# Shaping a nanobody against a DndE family protein

Our target is a DndE family protein from Methanomethylophilus alvi.

Target sequence: MIDTMSSKLKLSKVATQQVDALSKVLGLKRNIICRIALGMSVNLENPPNDEKDTSGQEFNQSTIVGVDEMILTALIANQYKCRIDPDKFFSTYVRLEIVRGLDLMYKIYMRINSPTEFMKEICKLA

Starting nanobody, numbered sequentially along the chain: EVQLVESGGGLVQAGGSLRLSCVASGIVDSINNMAWYRQPPGNERDWVATIFRGDTDYADSVKGRFTVSRDNAKNTLYLQMNSLEPEDTATYYCWDFERDIWGQGTLVTVSS

Predicted structure:
Amino acid sequence: MIDTMSSKLKLSKVATQQVDALSKVLGLKRNIICRIALGMSVNLENPPNDEKDTSGQEFNQSTIVGVDEMILTALIANQYKCRIDPDKFFSTYVRLEIVRGLDLMYKIYMRINSPTEFMKEICKLA
Amino acid sequence: EVQLVESGGGLVQAGGSLRLSCVASGIVDSINNMAWYRQPPGNERDWVATIFRGDTDYADSVKGRFTVSRDNAKNTLYLQMNSLEPEDTATYYCWDFERDIWGQGTLVTVSS
């Protein structure tokens, strides 16, 4: 199941640039950047806006979601106030959350410009 | 190779205005994600303003007085500074986040 086309997502070109830039300045792998972005975005009350560009970097579900599909599905469904299509879980819903989360991370880093202070800022909820 | 060059700094009386420019030279498609920072004498570099694709954001200390804008056709970032205060005295730097490059800075001195 998770090895089908639905187990892959492709970011926009802009989001790919954001992942690359954040990976460089934070010294973290791309999948780690995406996992942080996902966590920040699913914590928000409203669902992310649509993003139609899927011409960027591809990721597999196992490197982003791992074993958390059920809890992430519940969190995303709560944002939409309805059940989400499980065939589109990774390729669409997780992708949109990552795109929004990357925007948030990017804006925060542009204001802080310090890896240490950035990590403090995104971790202060823990 | 892309280089950033700031200009427009100088001496101005409190309450006055200046417009800073940051020109990106070299082979540049766009300057979409840029920021202004400033370093007051003897202090650390502080964030001033960000432009991210069309969204702008400002430090509380400059909000309402400073405006960041860009002209992608000229690969130029601007900072319009109004109602300047002596506390705005600093070397102002532009930063291109995507390329992780800084300009050399332009000095702004605001006298009482």

Every structure and binding outcome we discuss comes from computation, not experiment.

## Trial 1: Glu98Asp

We begin in the binder's CDR3 with Glu98Asp. The glutamate only grazes target Gln17, Ala21 and Tyr106. Carrying this replacement, the modelled complex appears far more stable, so it becomes our running best.

Asp98 hydrogen-bonds to target Tyr106, probably because the shorter chain positions its carboxylate better. Binder Tyr37 also gains a hydrogen bond to the target's Ile112 backbone, while binder Phe52 leaves target Met110.

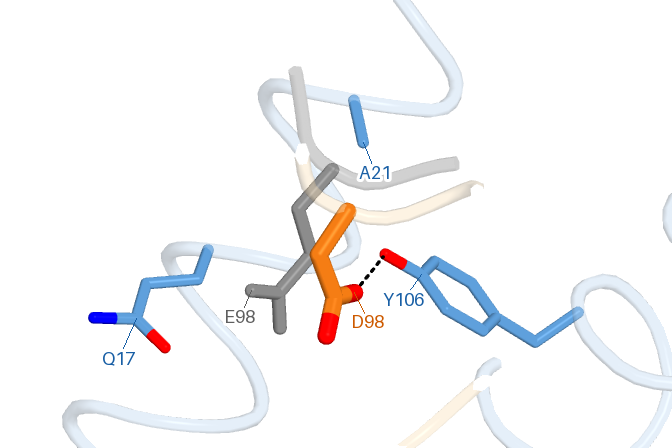
Glu98Asp, with the old side chain gray, the new one orange, and target Gln17, Ala21 and Tyr106 blue. The close-ups each come from a single predicted structure, whose polar contacts are dashed; only those that persist from model to model count as bonds in the text.

## Trial 2: Phe97Ile

Next door, we try Phe97Ile. The ring lies against a largely hydrophobic target patch: Leu22, Val25, Tyr106, Tyr109 and Met110. Here is the call: predicted binding is sharply down.

No reliable binding geometry emerges. Isoleucine is hydrophobic too, but its branch near the backbone may fit poorly.

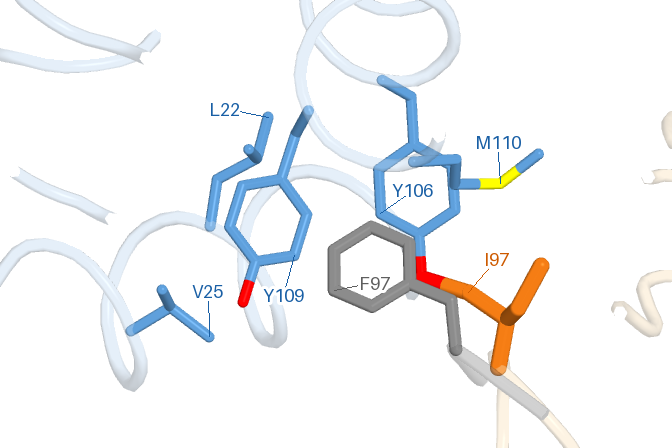
Phe97Ile among target Leu22, Val25, Tyr106, Tyr109 and Met110.

## Trial 3: Arg53Ser

In CDR2, Arg53Ser replaces a residue salt-bridged to target Asp103. Should it be adopted, the target is expected to be held far more weakly.

The nanobody's placement becomes uncertain, plausibly because serine has neither the reach nor the charge for that bridge.

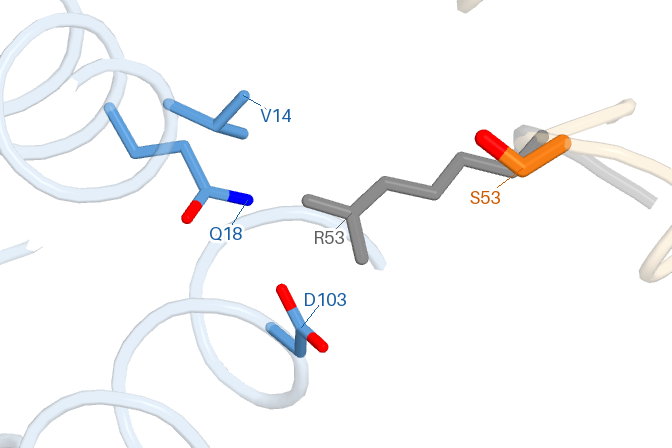
Arg53Ser, laid onto the earlier pose, near target Val14, Gln18 and Asp103.

## Trial 4: Trp95His

Now consider Trp95His in CDR3, where tryptophan rests on target Tyr109, Met110 and Asn113. Relative to the running best, this greatly weakens the predicted association.

Histidine finds no lasting contact, and binder Phe97 loses target Val25. Some contacts form elsewhere, but they apparently cannot replace the broad indole surface.

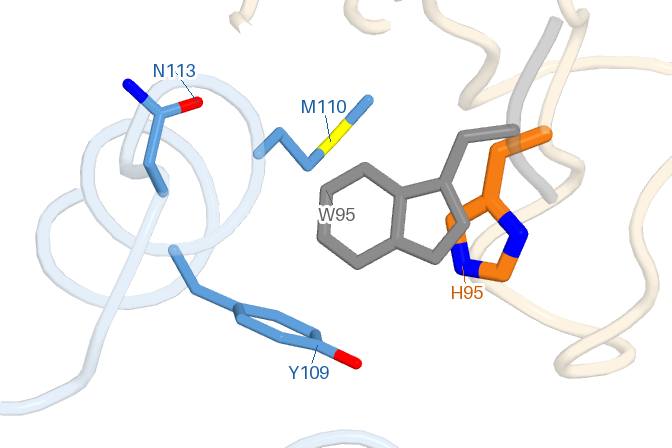
Trp95His beside target Tyr109, Met110 and Asn113.

## Trial 5: Asp57Asn and Phe97Met

Asp57Asn neutralizes a CDR2 residue that brushes target Arg111, while Phe97Met puts a flexible chain on the hydrophobic patch. By the model's reckoning, this variant is a much weaker binder than the running best.

We get no dependable pose, and we cannot divide the blame between the replacements.

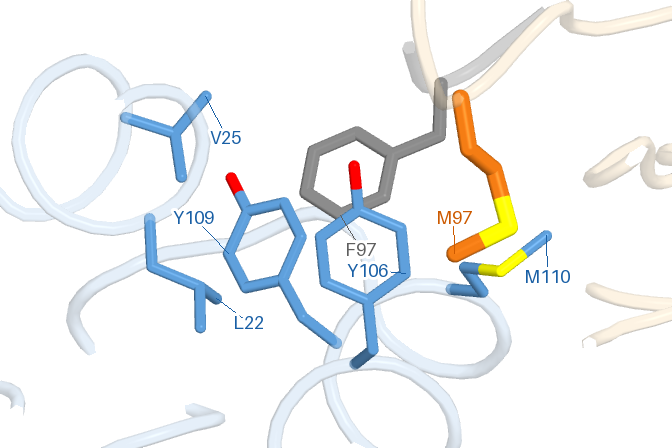
Phe97Met, laid onto the earlier pose, among target Leu22, Val25, Tyr106, Tyr109 and Met110.

## Trial 6: Asp55Phe and Phe97Leu

Asp55Phe replaces the CDR2 salt-bridge partner of target Lys107, and Phe97Leu offers leucine to the hydrophobic patch. Carrying both, the modelled complex appears far less stable than the running best.

Its arrangement is unresolved. Losing the charge pair could matter, but this trial alone cannot separate the two changes.

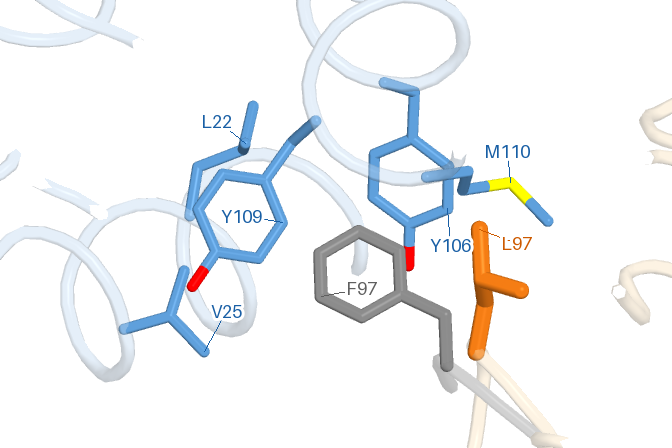
Phe97Leu, laid onto the earlier pose, facing target Leu22, Val25, Tyr106, Tyr109 and Met110.

## Trial 7: Ala35Trp

Over in CDR1, Ala35Trp enlarges a residue that scarcely reaches target Met110. Here is the call: computed binding is steeply down.

The nanobody adopts a different pose, with Trp35 against target Ile108 and Leu125. The original interface probably lacks room for so large a ring.

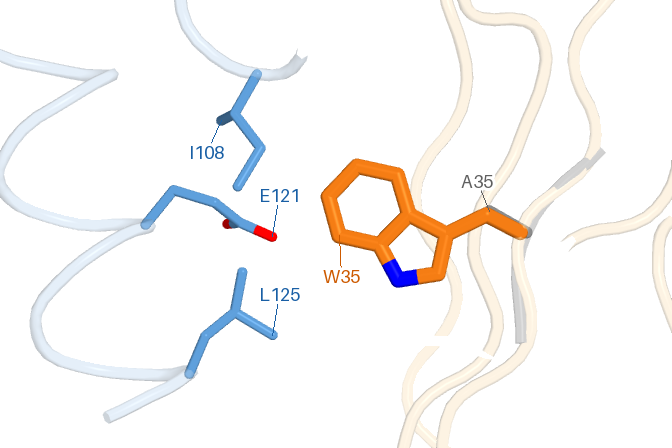
Ala35Trp, with the old binder laid onto the new pose, near target Ile108, Glu121 and Leu125.

## Trial 8: Phe52Tyr

Phe52Tyr adds a hydroxyl to a CDR2 ring touching target Asp103, Tyr106 and Lys107. Should we adopt it, the predicted hold on the target will be much weaker.

Yet tyrosine keeps those neighbors, adds target Met110, and hydrogen-bonds to target Gln18 and Asp103. The contacts do not explain this loss.

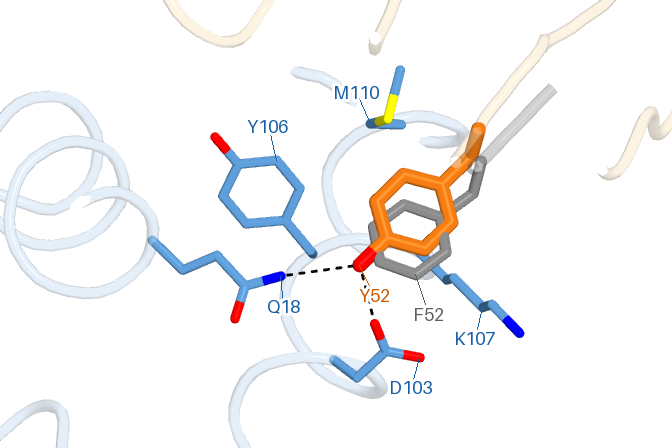
Phe52Tyr with target Gln18, Asp103, Tyr106, Lys107 and Met110.

## Trial 9: Phe52Asp

What about a charge there? Phe52Asp replaces the same ring, beside target Asp103, Tyr106 and Lys107. Relative to the running best, it weakens the modelled association.

Asp52 forms a salt bridge with target Lys107, and binder Asp57 forms one with target Arg111. But Asp52 also sits near target Asp103, and that repulsion, with the loss of the ring, may outweigh the gains.

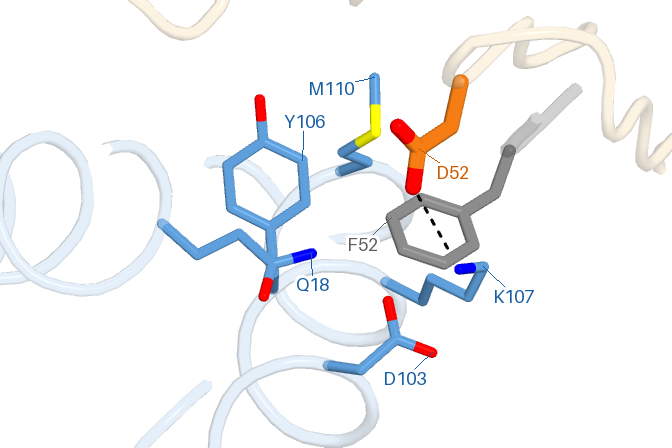
Phe52Asp with target Gln18, Asp103, Tyr106, Lys107 and Met110.

## Trial 10: Asp98Ser

Back in CDR3, Asp98Ser changes the residue hydrogen-bonded to target Tyr106. By the model's reckoning, the variant binds far more weakly than the running best.

No trustworthy pose results. Serine can form hydrogen bonds, but this site may need a carboxylate at just the right distance.

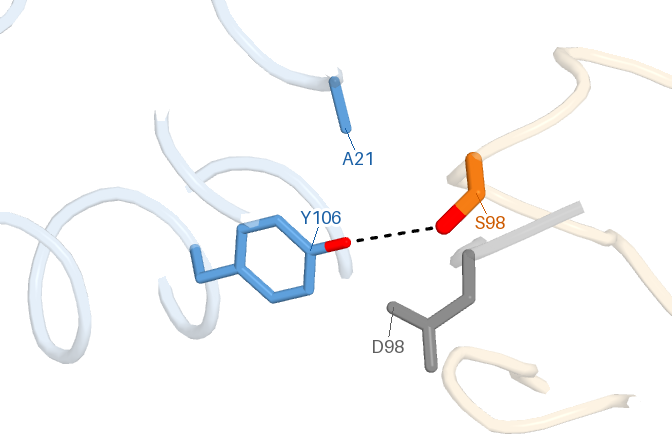
Asp98Ser near target Ala21 and Tyr106.

## Trial 11: Trp95Asp

Trp95Asp puts a small acid where the binder's indole meets target Tyr109, Met110 and Asn113. Carrying it, the computed complex appears much less stable than the running best.

The binding geometry is uncertain. As with histidine, lost surface is a likely cause, perhaps compounded by a charge among nonpolar neighbors.

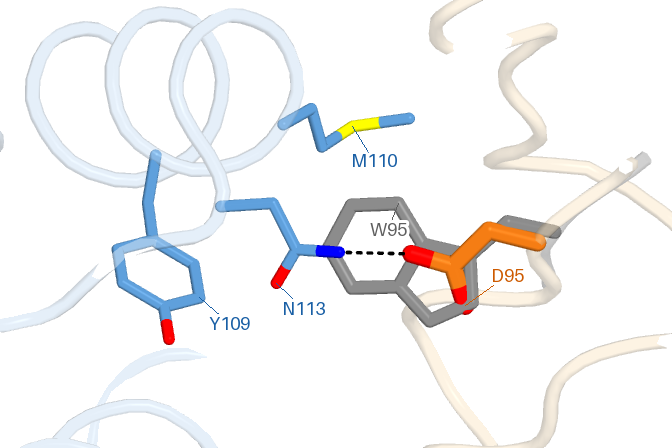
Trp95Asp beside target Tyr109, Met110 and Asn113.

## Trial 12: Phe97Tyr

Phe97Tyr adds a hydroxyl to the CDR3 ring on the target's hydrophobic patch. Here is the call: predicted binding is down, and by a lot.

The nanobody cannot be placed with confidence. We might infer that the patch resists extra length or polarity.

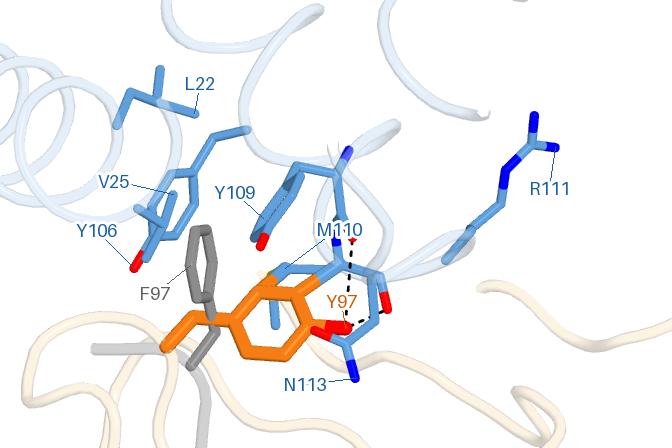
Phe97Tyr among target residues including Leu22, Val25, Tyr106, Tyr109 and Met110.

## Trial 13: Asn33Ser and Thr50Phe

We pair Asn33Ser in CDR1 with Thr50Phe in CDR2. Both old residues touch target Met110, and the asparagine also meets target Tyr106. Should these be adopted, the target is expected to be held more tightly. Both join Glu98Asp in the running best.

Ser33 keeps the same partners, while Phe50 spreads across target Lys107, Met110 and Arg111. Binder Asp57 gains a salt bridge to target Arg111, binder Phe52 regains target Met110, and binder Tyr37 hydrogen-bonds to the target's Asn113 backbone. The new ring plausibly suits the long hydrocarbon stems of lysine and arginine, though neither replacement is tested alone.

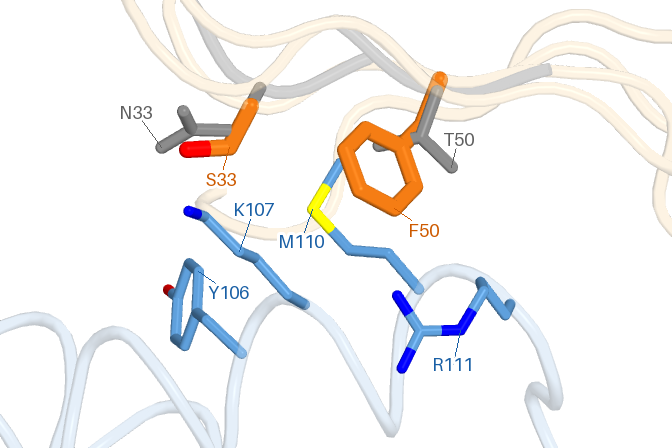
Thr50Phe and Asn33Ser with target Tyr106, Lys107, Met110 and Arg111.

## Trial 14: Phe97Leu

Now we try Phe97Leu by itself. The ring still contacts target Leu22, Val25, Tyr106, Tyr109 and Met110. Relative to the running best, the replacement strengthens the predicted association, and we carry it forward.

Leucine retains all those partners except Leu22. Binder Asp98 now leans on target Gln17, and binder Asp100 on target Val25, so leucine's shape may let CDR3 settle closer. This casts suspicion on Asp55Phe in trial 6, although binder positions 33 and 50 have also changed since then.

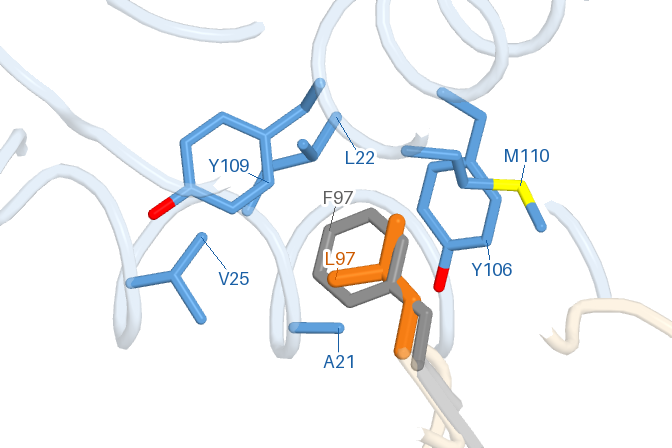
Phe97Leu among target Ala21, Leu22, Val25, Tyr106, Tyr109 and Met110.

## Trial 15: Met34Gln and Ala35Leu

Met34Gln and Ala35Leu alter adjacent CDR1 residues that only skim target Met110. By the model's reckoning, this variant is about as good a binder as the running best, which stays unchanged.

Leu35 rests on target Met110, while Gln34 has no consistent target partner. Binder Ser33 loses target Tyr106, and binder Trp102 loses target Asn113, so gains and losses may cancel.

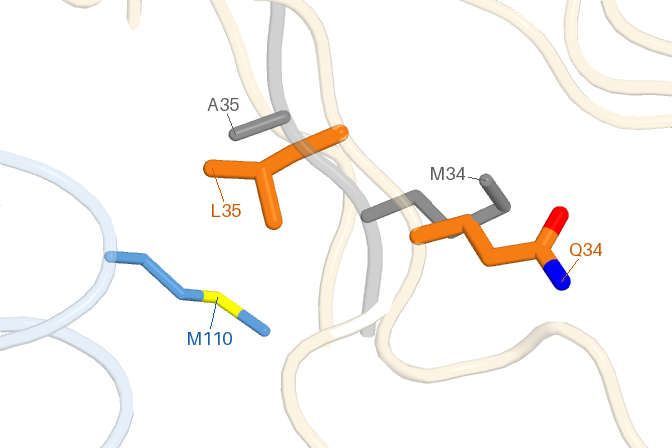
Ala35Leu and Met34Gln near target Met110.

## Trial 16: Arg53Gly

Arg53Gly removes the CDR2 side chain paired with target Asp103. Carrying it, the predicted complex appears far less stable than the running best.

Glycine makes no sustained contact. Despite new hydrogen bonds elsewhere, binder Phe52 slips off target Asp103, and binder Leu97 off target Val25. Together with the serine result, this suggests that the salt bridge anchors the loop.

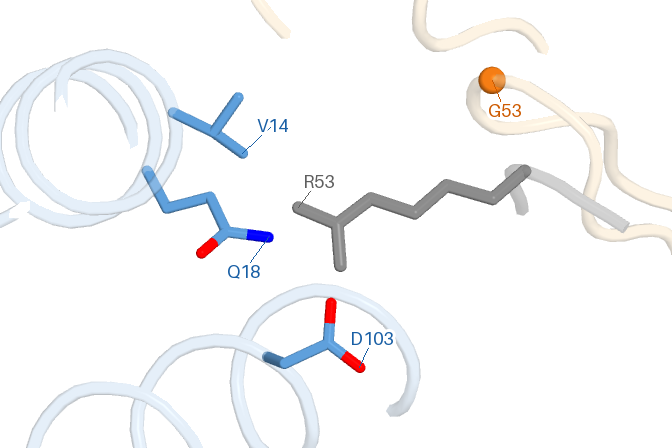
Arg53Gly near target Val14, Gln18 and Asp103.

## Trial 17: Asp57Tyr

Asp57Tyr swaps an aromatic ring for the CDR2 acid now bridging to target Arg111. Here is the call: modelled binding is heavily down.

We obtain no convincing pose. The lost charge pair is a plausible cause, as is the added bulk.

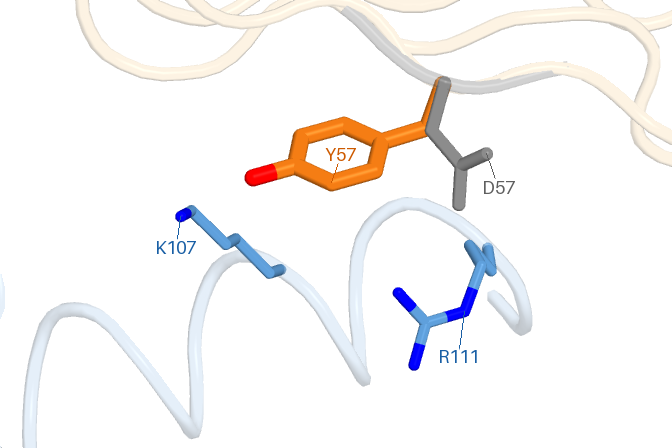
Asp57Tyr, laid onto the earlier pose, beside target Lys107 and Arg111.

## Trial 18: Ala35Met

Ala35Met lengthens the small CDR1 residue at the fringe of target Met110. Should it be adopted, the target is predicted to be held much more weakly.

The pose is unreliable, so contacts cannot tell us why. Leucine is tolerated here alongside Met34Gln, which suggests that shape or context matters as well as size.

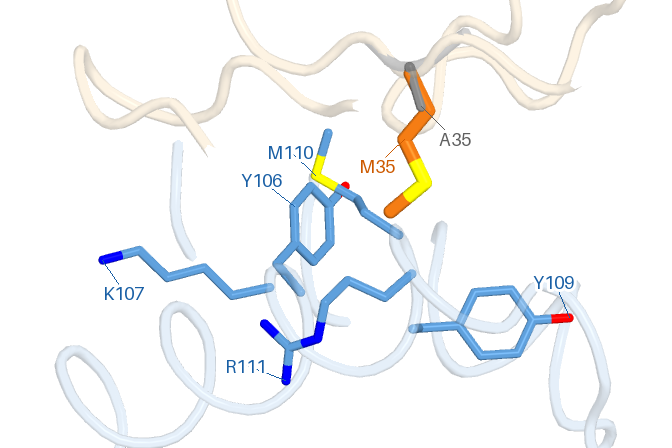
Ala35Met, laid onto the earlier pose, near target Tyr106, Lys107, Tyr109, Met110 and Arg111.

## What this target wants from a binder

Our overall best carries Asn33Ser, Thr50Phe, Phe97Leu and Glu98Asp. It is predicted to bind far better than the start, with a confidently modelled interface.

Final sequence: EVQLVESGGGLVQAGGSLRLSCVASGIVDSINSMAWYRQPPGNERDWVAFIFRGDTDYADSVKGRFTVSRDNAKNTLYLQMNSLEPEDTATYYCWDLDRDIWGQGTLVTVSS

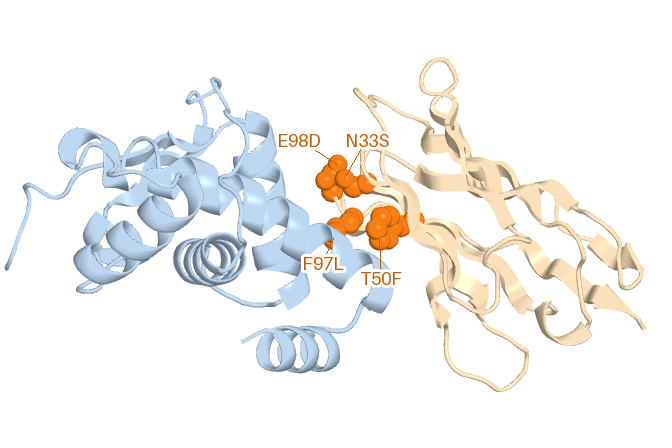
The whole final complex, with the target pale blue, the binder pale orange, and side chains that differ from the start as orange spheres.

So what do we take away? The predictions favor well-fitted hydrophobic cover over the target's helical surface around Tyr106, Tyr109 and Met110. On the binder, that means tryptophan at 95, leucine at 97 with phenylalanine as runner-up, phenylalanine at 52, and Phe50 together with Ser33.

Around that core, they favor matched charges: binder Arg53, Asp55 and Asp57 face target Asp103, Lys107 and Arg111, respectively, though Asp55 is never tested alone. Binder Asp98 hydrogen-bonds to target Tyr106, and the binder's framework Tyr37, never varied, hydrogen-bonds to the target backbone.

The predictions advise against breaking those charge pairs or, on the binder, shrinking 95, placing tyrosine at 52 or 97, isoleucine at 97, aspartate at 52, or tryptophan or methionine at 35. Above all, they favor side chains of the fitting length, shape and charge over simply adding contacts.